# Mutating a helical minibinder against a Nostoc response regulator domain

The target was a response regulatory domain-containing protein from an unclassified Nostoc, and the sequence used may represent just one of its domains. The binding site was a mostly helical surface, with a hydrophobic center and charged or polar residues around the rim.

Target sequence: MSDDQEMPNGNGELLLVVDDEAAIREITTTSLESYNYQIISASDGIEAIALYAQNQDKIKVVIIDMMMPKMDGATTIHTLQKMNPKLPIIAVSGLTTSKQVFIDKTSQHTTFLSKPYTVQELLKTLQLVLRQK

Starting minibinder, 74 residues: SKDKEENIKKILKIVIILVEVFLPDDGELIKKLEEAMESEDPEEAKEVIKEIPKNSGNEDFKEAIKKFMEYFEQ

In silico complex, binder last:
Amino acid sequence: MSDDQEMPNGNGELLLVVDDEAAIREITTTSLESYNYQIISASDGIEAIALYAQNQDKIKVVIIDMMMPKMDGATTIHTLQKMNPKLPIIAVSGLTTSKQVFIDKTSQHTTFLSKPYTVQELLKTLQLVLRQK
Amino acid sequence: SKDKEENIKKILKIVIILVEVFLPDDGELIKKLEEAMESEDPEEAKEVIKEIPKNSGNEDFKEAIKKFMEYFEQ
Repeated sequence: MSDDQEMPNGNGELLLVVDDEAAIREITTTSLESYNYQIISASDGIEAIALYAQNQDKIKVVIIDMMMPKMDGATTIHTLQKMNPKLPIIAVSGLTTSKQVFIDKTSQHTTFLSKPYTVQELLKTLQLVLRQK
Repeated sequence: SKDKEENIKKILKIVIILVEVFLPDDGELIKKLEEAMESEDPEEAKEVIKEIPKNSGNEDFKEAIKKFMEYFEQ
């Protein structure tokens, strides 16, 4: 039984993946590329902001881990949404659910994805975010 | 060649956002950055941005600005 493509492919959309763990960035990138997404990855919030600034018109979604050193995910999301208030963001969180409340209420384009998650859950969330009006 | 002028305007706008995020009470710095953007002189804008890390007491902000500038000017 081969289930290589249980989910529909993307349409070549450029995504920004932000996570300080290199192994997570590699796995996420490889998984999403196999579904026809293009990936730019960042190892911290400042790199993410710089990459987004250089590619604003191209990046369709940012996928970002909430727990990063120095410039955490909440601060990074806040900065990105000041740059583009309509930017769709998938915020990945494990143990900080109650503190997710303090991601600003004006962050209405932020969707949360709980760790641990499967590739299918990430792809479903991504598809939902890309299709929102 | 794509001008440094276009890049410096992008840089200034993002630097203002970083100041708003890290130093929300520093209205004088924001005014200074906004004046640099209005001047449309890219060398004046660069001078203003380069002085920011030297004058800030916020170490996370200083690191953010320096790292951000390195990404843009390489």

All structures and changes in binding described here were predicted by computation, not measured.

In the starting model, binder helix 1 lay against target A53, M71, H78, T79, K82 and M83, while helix 4 covered target D44, I46, E47, A50, A53 and Q54. Each candidate was made from, and compared with, the best design up to that point, called the template.

## 1. E5F, I8L, I14T and D60N

The first candidate combined E to F at position 5, I to L at 8, I to T at 14 and D to N at 60, and its predicted affinity increased. Of these, only position 14 made steady contact with the target. Isoleucine there had rested on target A53 and M83, whereas the smaller, more polar threonine kept only M83. Binder F72 also gained a backbone hydrogen bond to target Q54. No single mutation could be credited, and all four entered the template.

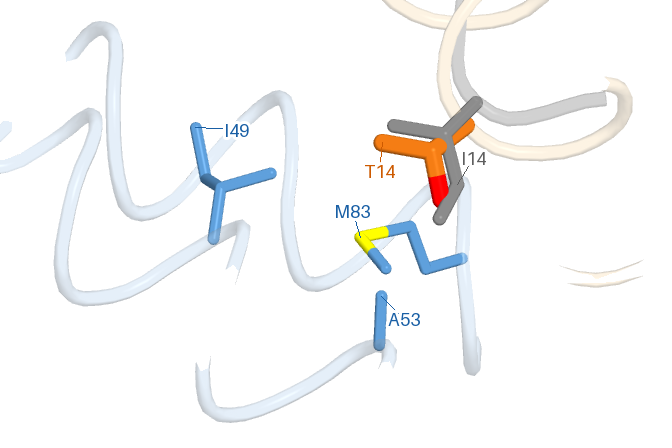
I14T near target I49, A53 and M83, with the old side chain in gray, the new one in orange and target residues in blue. Here and below, any dashes link polar atoms that lie close in one sampled model; some don't hold up in repeat predictions, and the text doesn't count them.

## 2. I17V

I to V at position 17 ranked better. This helix 1 residue sat against target T79, K82 and M83 both before and after, while binder F72 lost contact with target A53. Valine is branched and hydrophobic like isoleucine but one carbon smaller, so it may have fitted more comfortably, although the contacts alone did not explain the gain. V17 was carried forward.

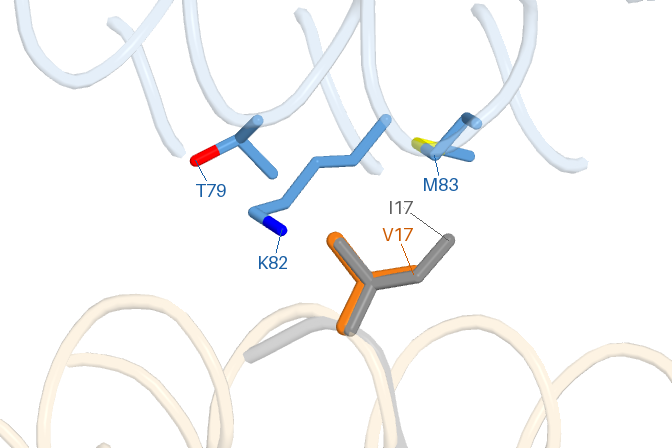
I17V beside target T79, K82 and M83.

## 3. T14W

With T to W at position 14, predicted affinity decreased sharply. Threonine had only grazed target I49, A53 and M83, while tryptophan pressed against all of them and reached target Y52 and L80. Binder F72 regained target A53, but V17 lost target M83. The large indole may have crowded helix 1 out of its preferred seat, a reminder that more contact need not mean a better fit. The template kept T14.

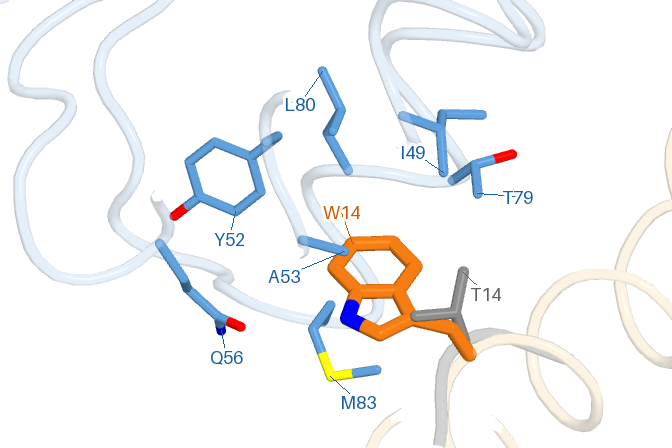
T14W among target I49, Y52, A53, L80 and M83.

## 4. G57D, A64I, F68S and Y71L

G to D at position 57, A to I at 64, F to S at 68 and Y to L at 71 were together predicted to be strongly deleterious. Loop position 57 stayed clear of the target. In helix 4, I64 extended its packing from target I46 to I49 and M71, but S68 merely brushed target A50, where phenylalanine had covered both I49 and A50.

In the template, binder Y71 had hydrogen-bonded to target D44 and lain on I46, E47 and A50. Leucine instead met target A50 and L51, with a backbone hydrogen bond to Q54. Binder K67 also lost its salt bridge to target D44. Removing both aromatic rings probably let the helix shift, but the mutations were not separated here, and none was kept.

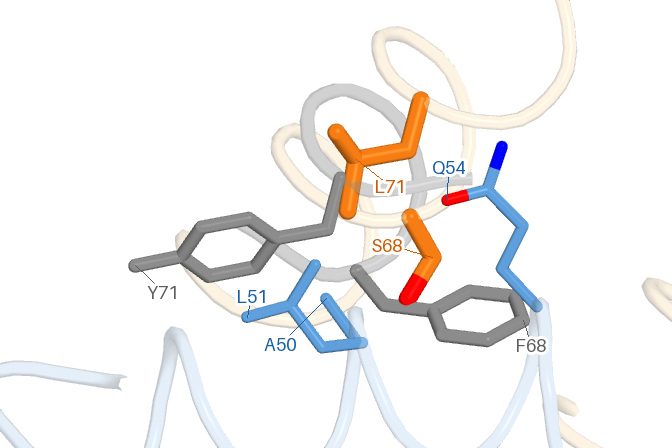
Y71L and F68S near target A50, L51 and Q54, with the old binder superimposed on the new pose.

## 5. L18P

L to P at position 18 ranked far worse. Leucine had made only light contact with target I49 and T79, yet the mutant could not be placed reliably on the target. Proline lacks the amide hydrogen needed within a helix, so distortion of helix 1 was a likely cause. L18 stayed.

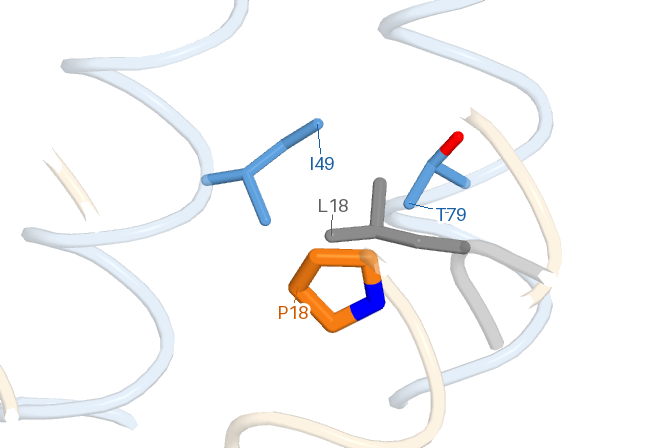
L18P near target I49 and T79.

## 6. K10F

Predicted affinity fell steeply with K to F at position 10. The helix 1 lysine had just skimmed target A53 and Q54, and phenylalanine left the binding mode uncertain. A flexible, charged chain may suit this edge better than a rigid hydrophobic ring, though such faint contacts offered little explanation. The mutation was dropped.

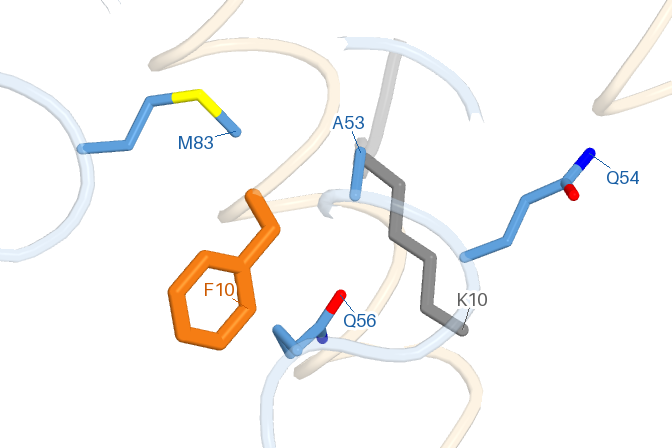
K10F near target A53, Q54, Q56 and M83.

## 7. K10Y, V21F, K67H and Y71F

This candidate carried K to Y at position 10, V to F at 21, K to H at 67 and Y to F at 71, and it ranked much worse. No dependable complex emerged. The mutations put rings at the edge position 10 and at position 21, where valine had fitted against target T79 and K82. They also removed the lysine charge and tyrosine hydroxyl that had engaged target D44. Any of these could have contributed, and the template was unchanged.

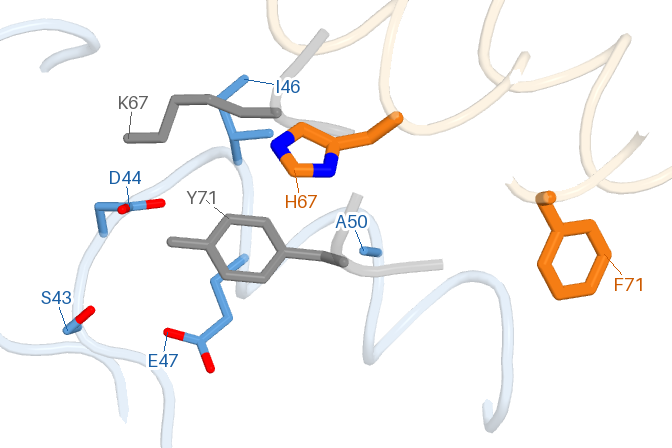
Y71F and K67H near target D44, I46, E47 and A50, with the variant superimposed on the template's pose.

## 8. Y71L

On its own, Y to L at position 71 decreased predicted affinity. Leucine still lay against target E47 and A50, but lost tyrosine's contact with target I46 and its hydrogen bond to D44. It apparently supplied some of the hydrophobic surface without the reach or the polar tip. Y71 was retained.

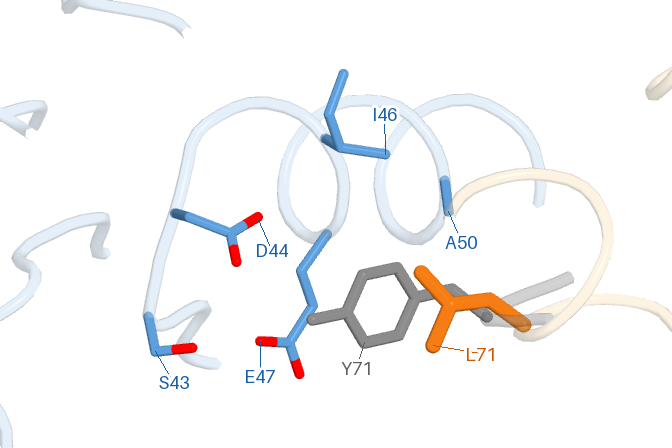
Y71L beside target D44, I46, E47 and A50.

## 9. Y71S

Y to S at position 71 was predicted to be highly deleterious. The hydrogen bond to target D44 disappeared, and serine made only glancing contact with target E47, A50 and Q54. Its hydroxyl was presumably too close to the backbone to replace tyrosine's. The larger penalty than with leucine suggested that nonpolar bulk mattered too, and the mutation was discarded.

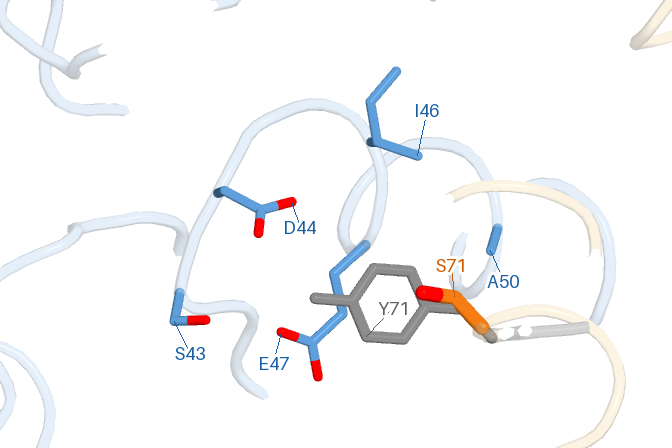
Y71S beside target D44, I46, E47 and A50.

## 10. K67N

A large decrease in predicted affinity followed K to N at position 67. Lysine had lain along target I46 and formed a salt bridge with target D44. Asparagine, short and neutral, is poorly suited to either job, and the model no longer settled on a clear pose. This pointed to a need for length, positive charge or both, so K67 remained.

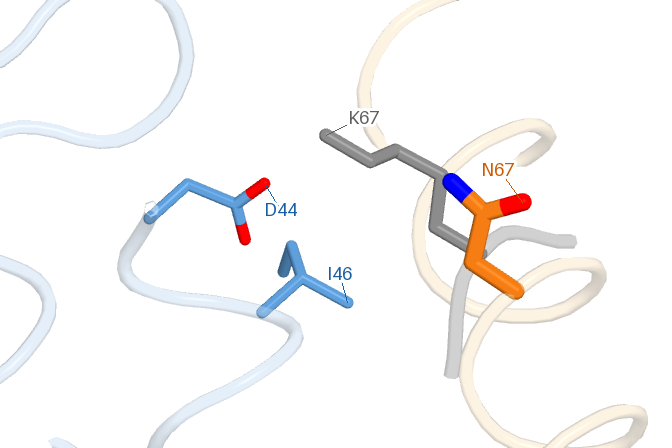
K67N beside target D44 and I46.

## 11. T14K, L18N, F22Y and K67F

T to K at position 14, L to N at 18, F to Y at 22 and K to F at 67 jointly ranked far below the template. The candidate had no convincing placement on the target. It introduced charge or polarity near target I49 and M83, added a hydroxyl to the ring resting on target M71, and removed the salt bridge partner of target D44. Their individual effects could not be distinguished, and none was adopted.

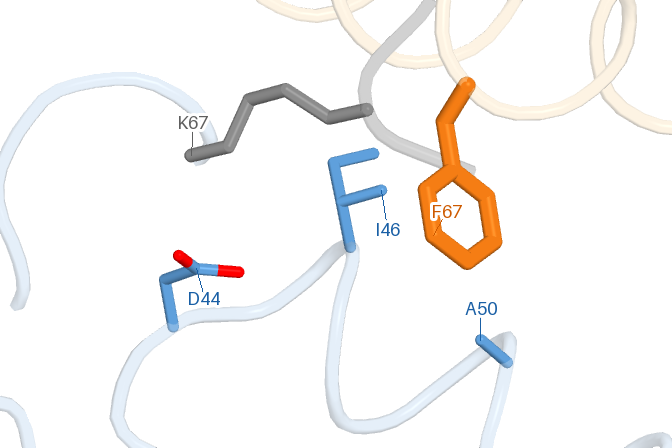
K67F near target D44, I46 and A50, with the variant superimposed on the template's pose.

## 12. F68D

F to D at position 68 greatly decreased predicted affinity. Phenylalanine had covered target I49 and A50 in the center of the site, and with aspartate the pose became unreliable. Burying a carboxylate against nonpolar residues is costly, which probably compounded the loss of the ring. F68 stayed in place.

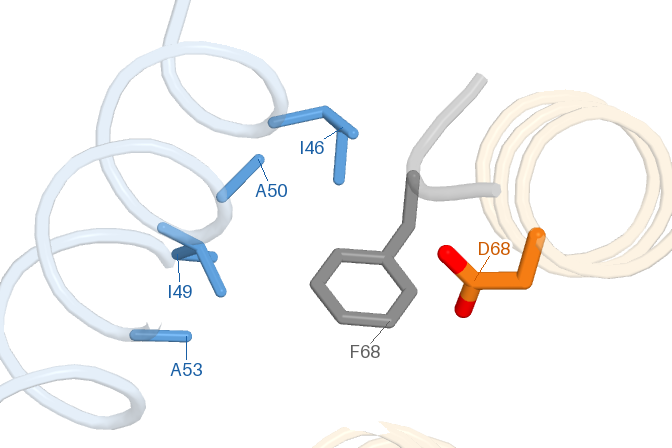
F68D facing target I46, I49, A50 and A53, with the variant superimposed on the template's pose.

## 13. L23M

L to M at position 23 was predicted to be beneficial. Neither residue made steady target contact from this loop just after helix 1, but binder F72 recovered its packing on target A53. The more flexible methionine may have adjusted the binder's own packing, though the contacts did not establish a mechanism. M23 joined the template.

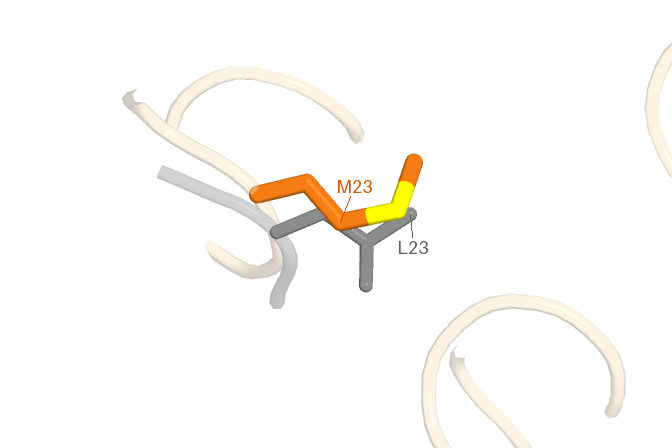
L23M, with no target residue close enough to be drawn.

## 14. E34K

E to K at position 34 was predicted to be neutral. This helix 2 position had no steady target contact with either side chain, which probably explained why reversing its charge mattered so little. The template kept E34.

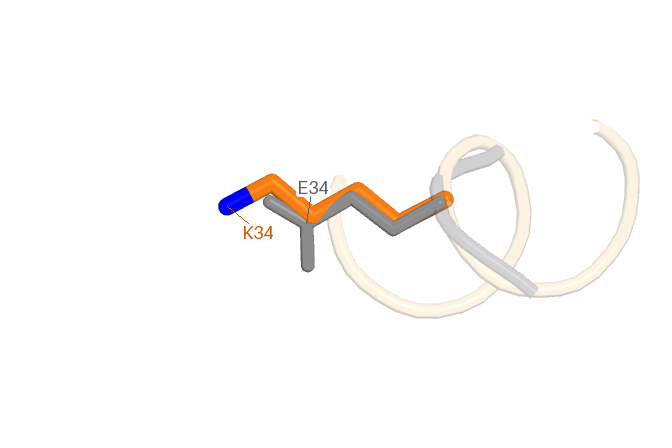
E34K, with no target residue within drawing range.

## 15. Y71V

The candidate with Y to V at position 71 ranked worse. Tyrosine had been hydrogen-bonding to target D44 and packing against D44, I46 and E47, whereas valine reached only target E47 and A50. Binder A64 gained packing on target I46, but F68 lost target I49. Like leucine, valine seemed a partial substitute that could not engage the aspartate, and it was not kept.

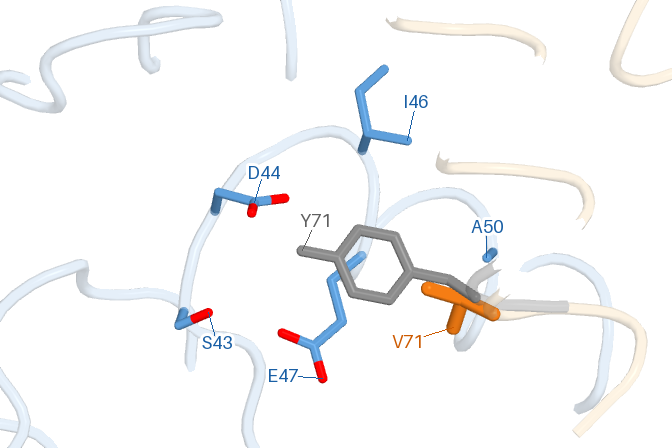
Y71V beside target D44, I46, E47 and A50.

## 16. L18A, E20Q, V21F and F72A

Predicted affinity dropped heavily with L to A at position 18, E to Q at 20, V to F at 21 and F to A at 72. No well-defined complex was obtained. The set shortened the residue near target I49, neutralized the salt bridge partner of target K82, added bulk against target H78 and T79, and removed the ring covering target A53 and Q54. V21F had also appeared in candidate 7, but was never tested alone. All four were left behind.

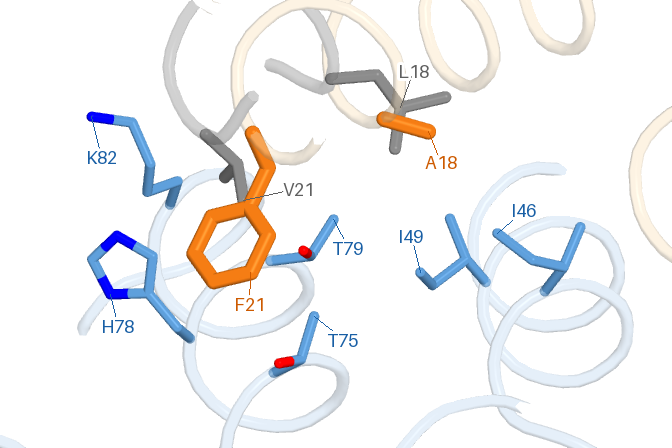
V21F and L18A near target I49, H78, T79 and K82.

## 17. A64M, K67M, Y71W and F72L

A to M at position 64, K to M at 67, Y to W at 71 and F to L at 72 ranked far worse as a group. Where alanine had grazed target I46, M64 packed against target I46 and M71. M67 kept target I46 but could not form the salt bridge. W71 left target D44 for A53 and Q54, the patch binder F72 had occupied, and L72 made no steady contact. Losing both polar links to target D44 may have outweighed the new packing, though no mutation was isolated. The template stood.

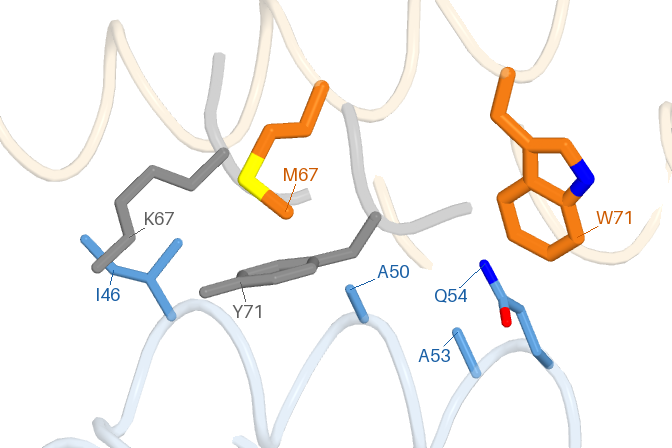
Y71W and K67M near target I46, A50, A53 and Q54, with the old binder superimposed on the new pose.

## 18. M69I

M to I at position 69 left predicted affinity essentially unchanged. Although it lay in helix 4 beside binder F68, neither side chain engaged the target steadily. The swap between hydrophobic residues appeared to be tolerated, and M69 was retained.

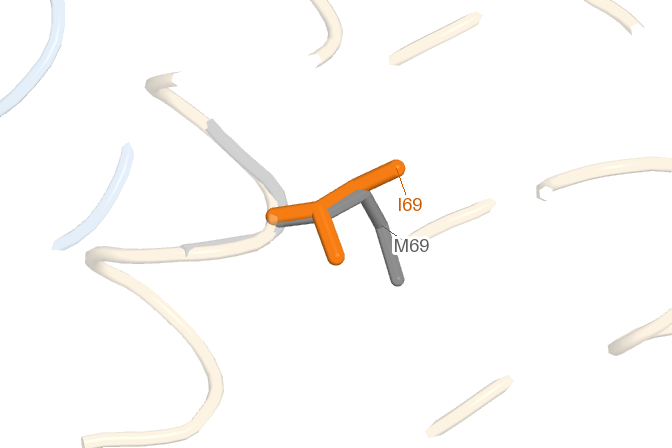
M69I, with no target residue near enough to be shown.

## The best design and what the target wants

Candidate 13 was the best overall, carrying E5F, I8L, I14T, I17V, L23M and D60N. It ranked far better than the starting design, and its interface was predicted with confidence.

Final sequence: SKDKFENLKKILKTVIVLVEVFMPDDGELIKKLEEAMESEDPEEAKEVIKEIPKNSGNENFKEAIKKFMEYFEQ

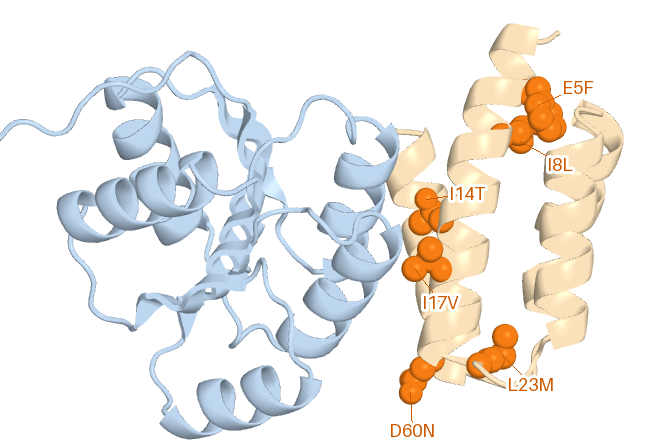
The final complex, with the target in pale blue, the binder in pale orange and side chains that differ from the start as orange spheres.

On helix 4, the predictions favored a long, positive side chain at 67 and tyrosine at 71, both lying on target I46 and engaging target D44. They also favored phenylalanine at 68, over target I49, A50 and A53. Binder F72 covered target A53 and Q54, although it was never mutated alone.

On helix 1, the predictions favored modest side chains: threonine over tryptophan at 14, against target M83, and valine over isoleucine at 17, against target T79, K82 and M83. Binder E20 paired with target K82, V21 rested on target H78 and T79, and F22 met target M71, though these too were changed only in combinations. Away from the interface, methionine was preferred to leucine at 23.

The changes to avoid, according to the predictions, were bulky rings at binder positions 10 and 14, proline within helix 1, an acidic residue at 68, and replacements at 67 or 71 that gave up the links to target D44.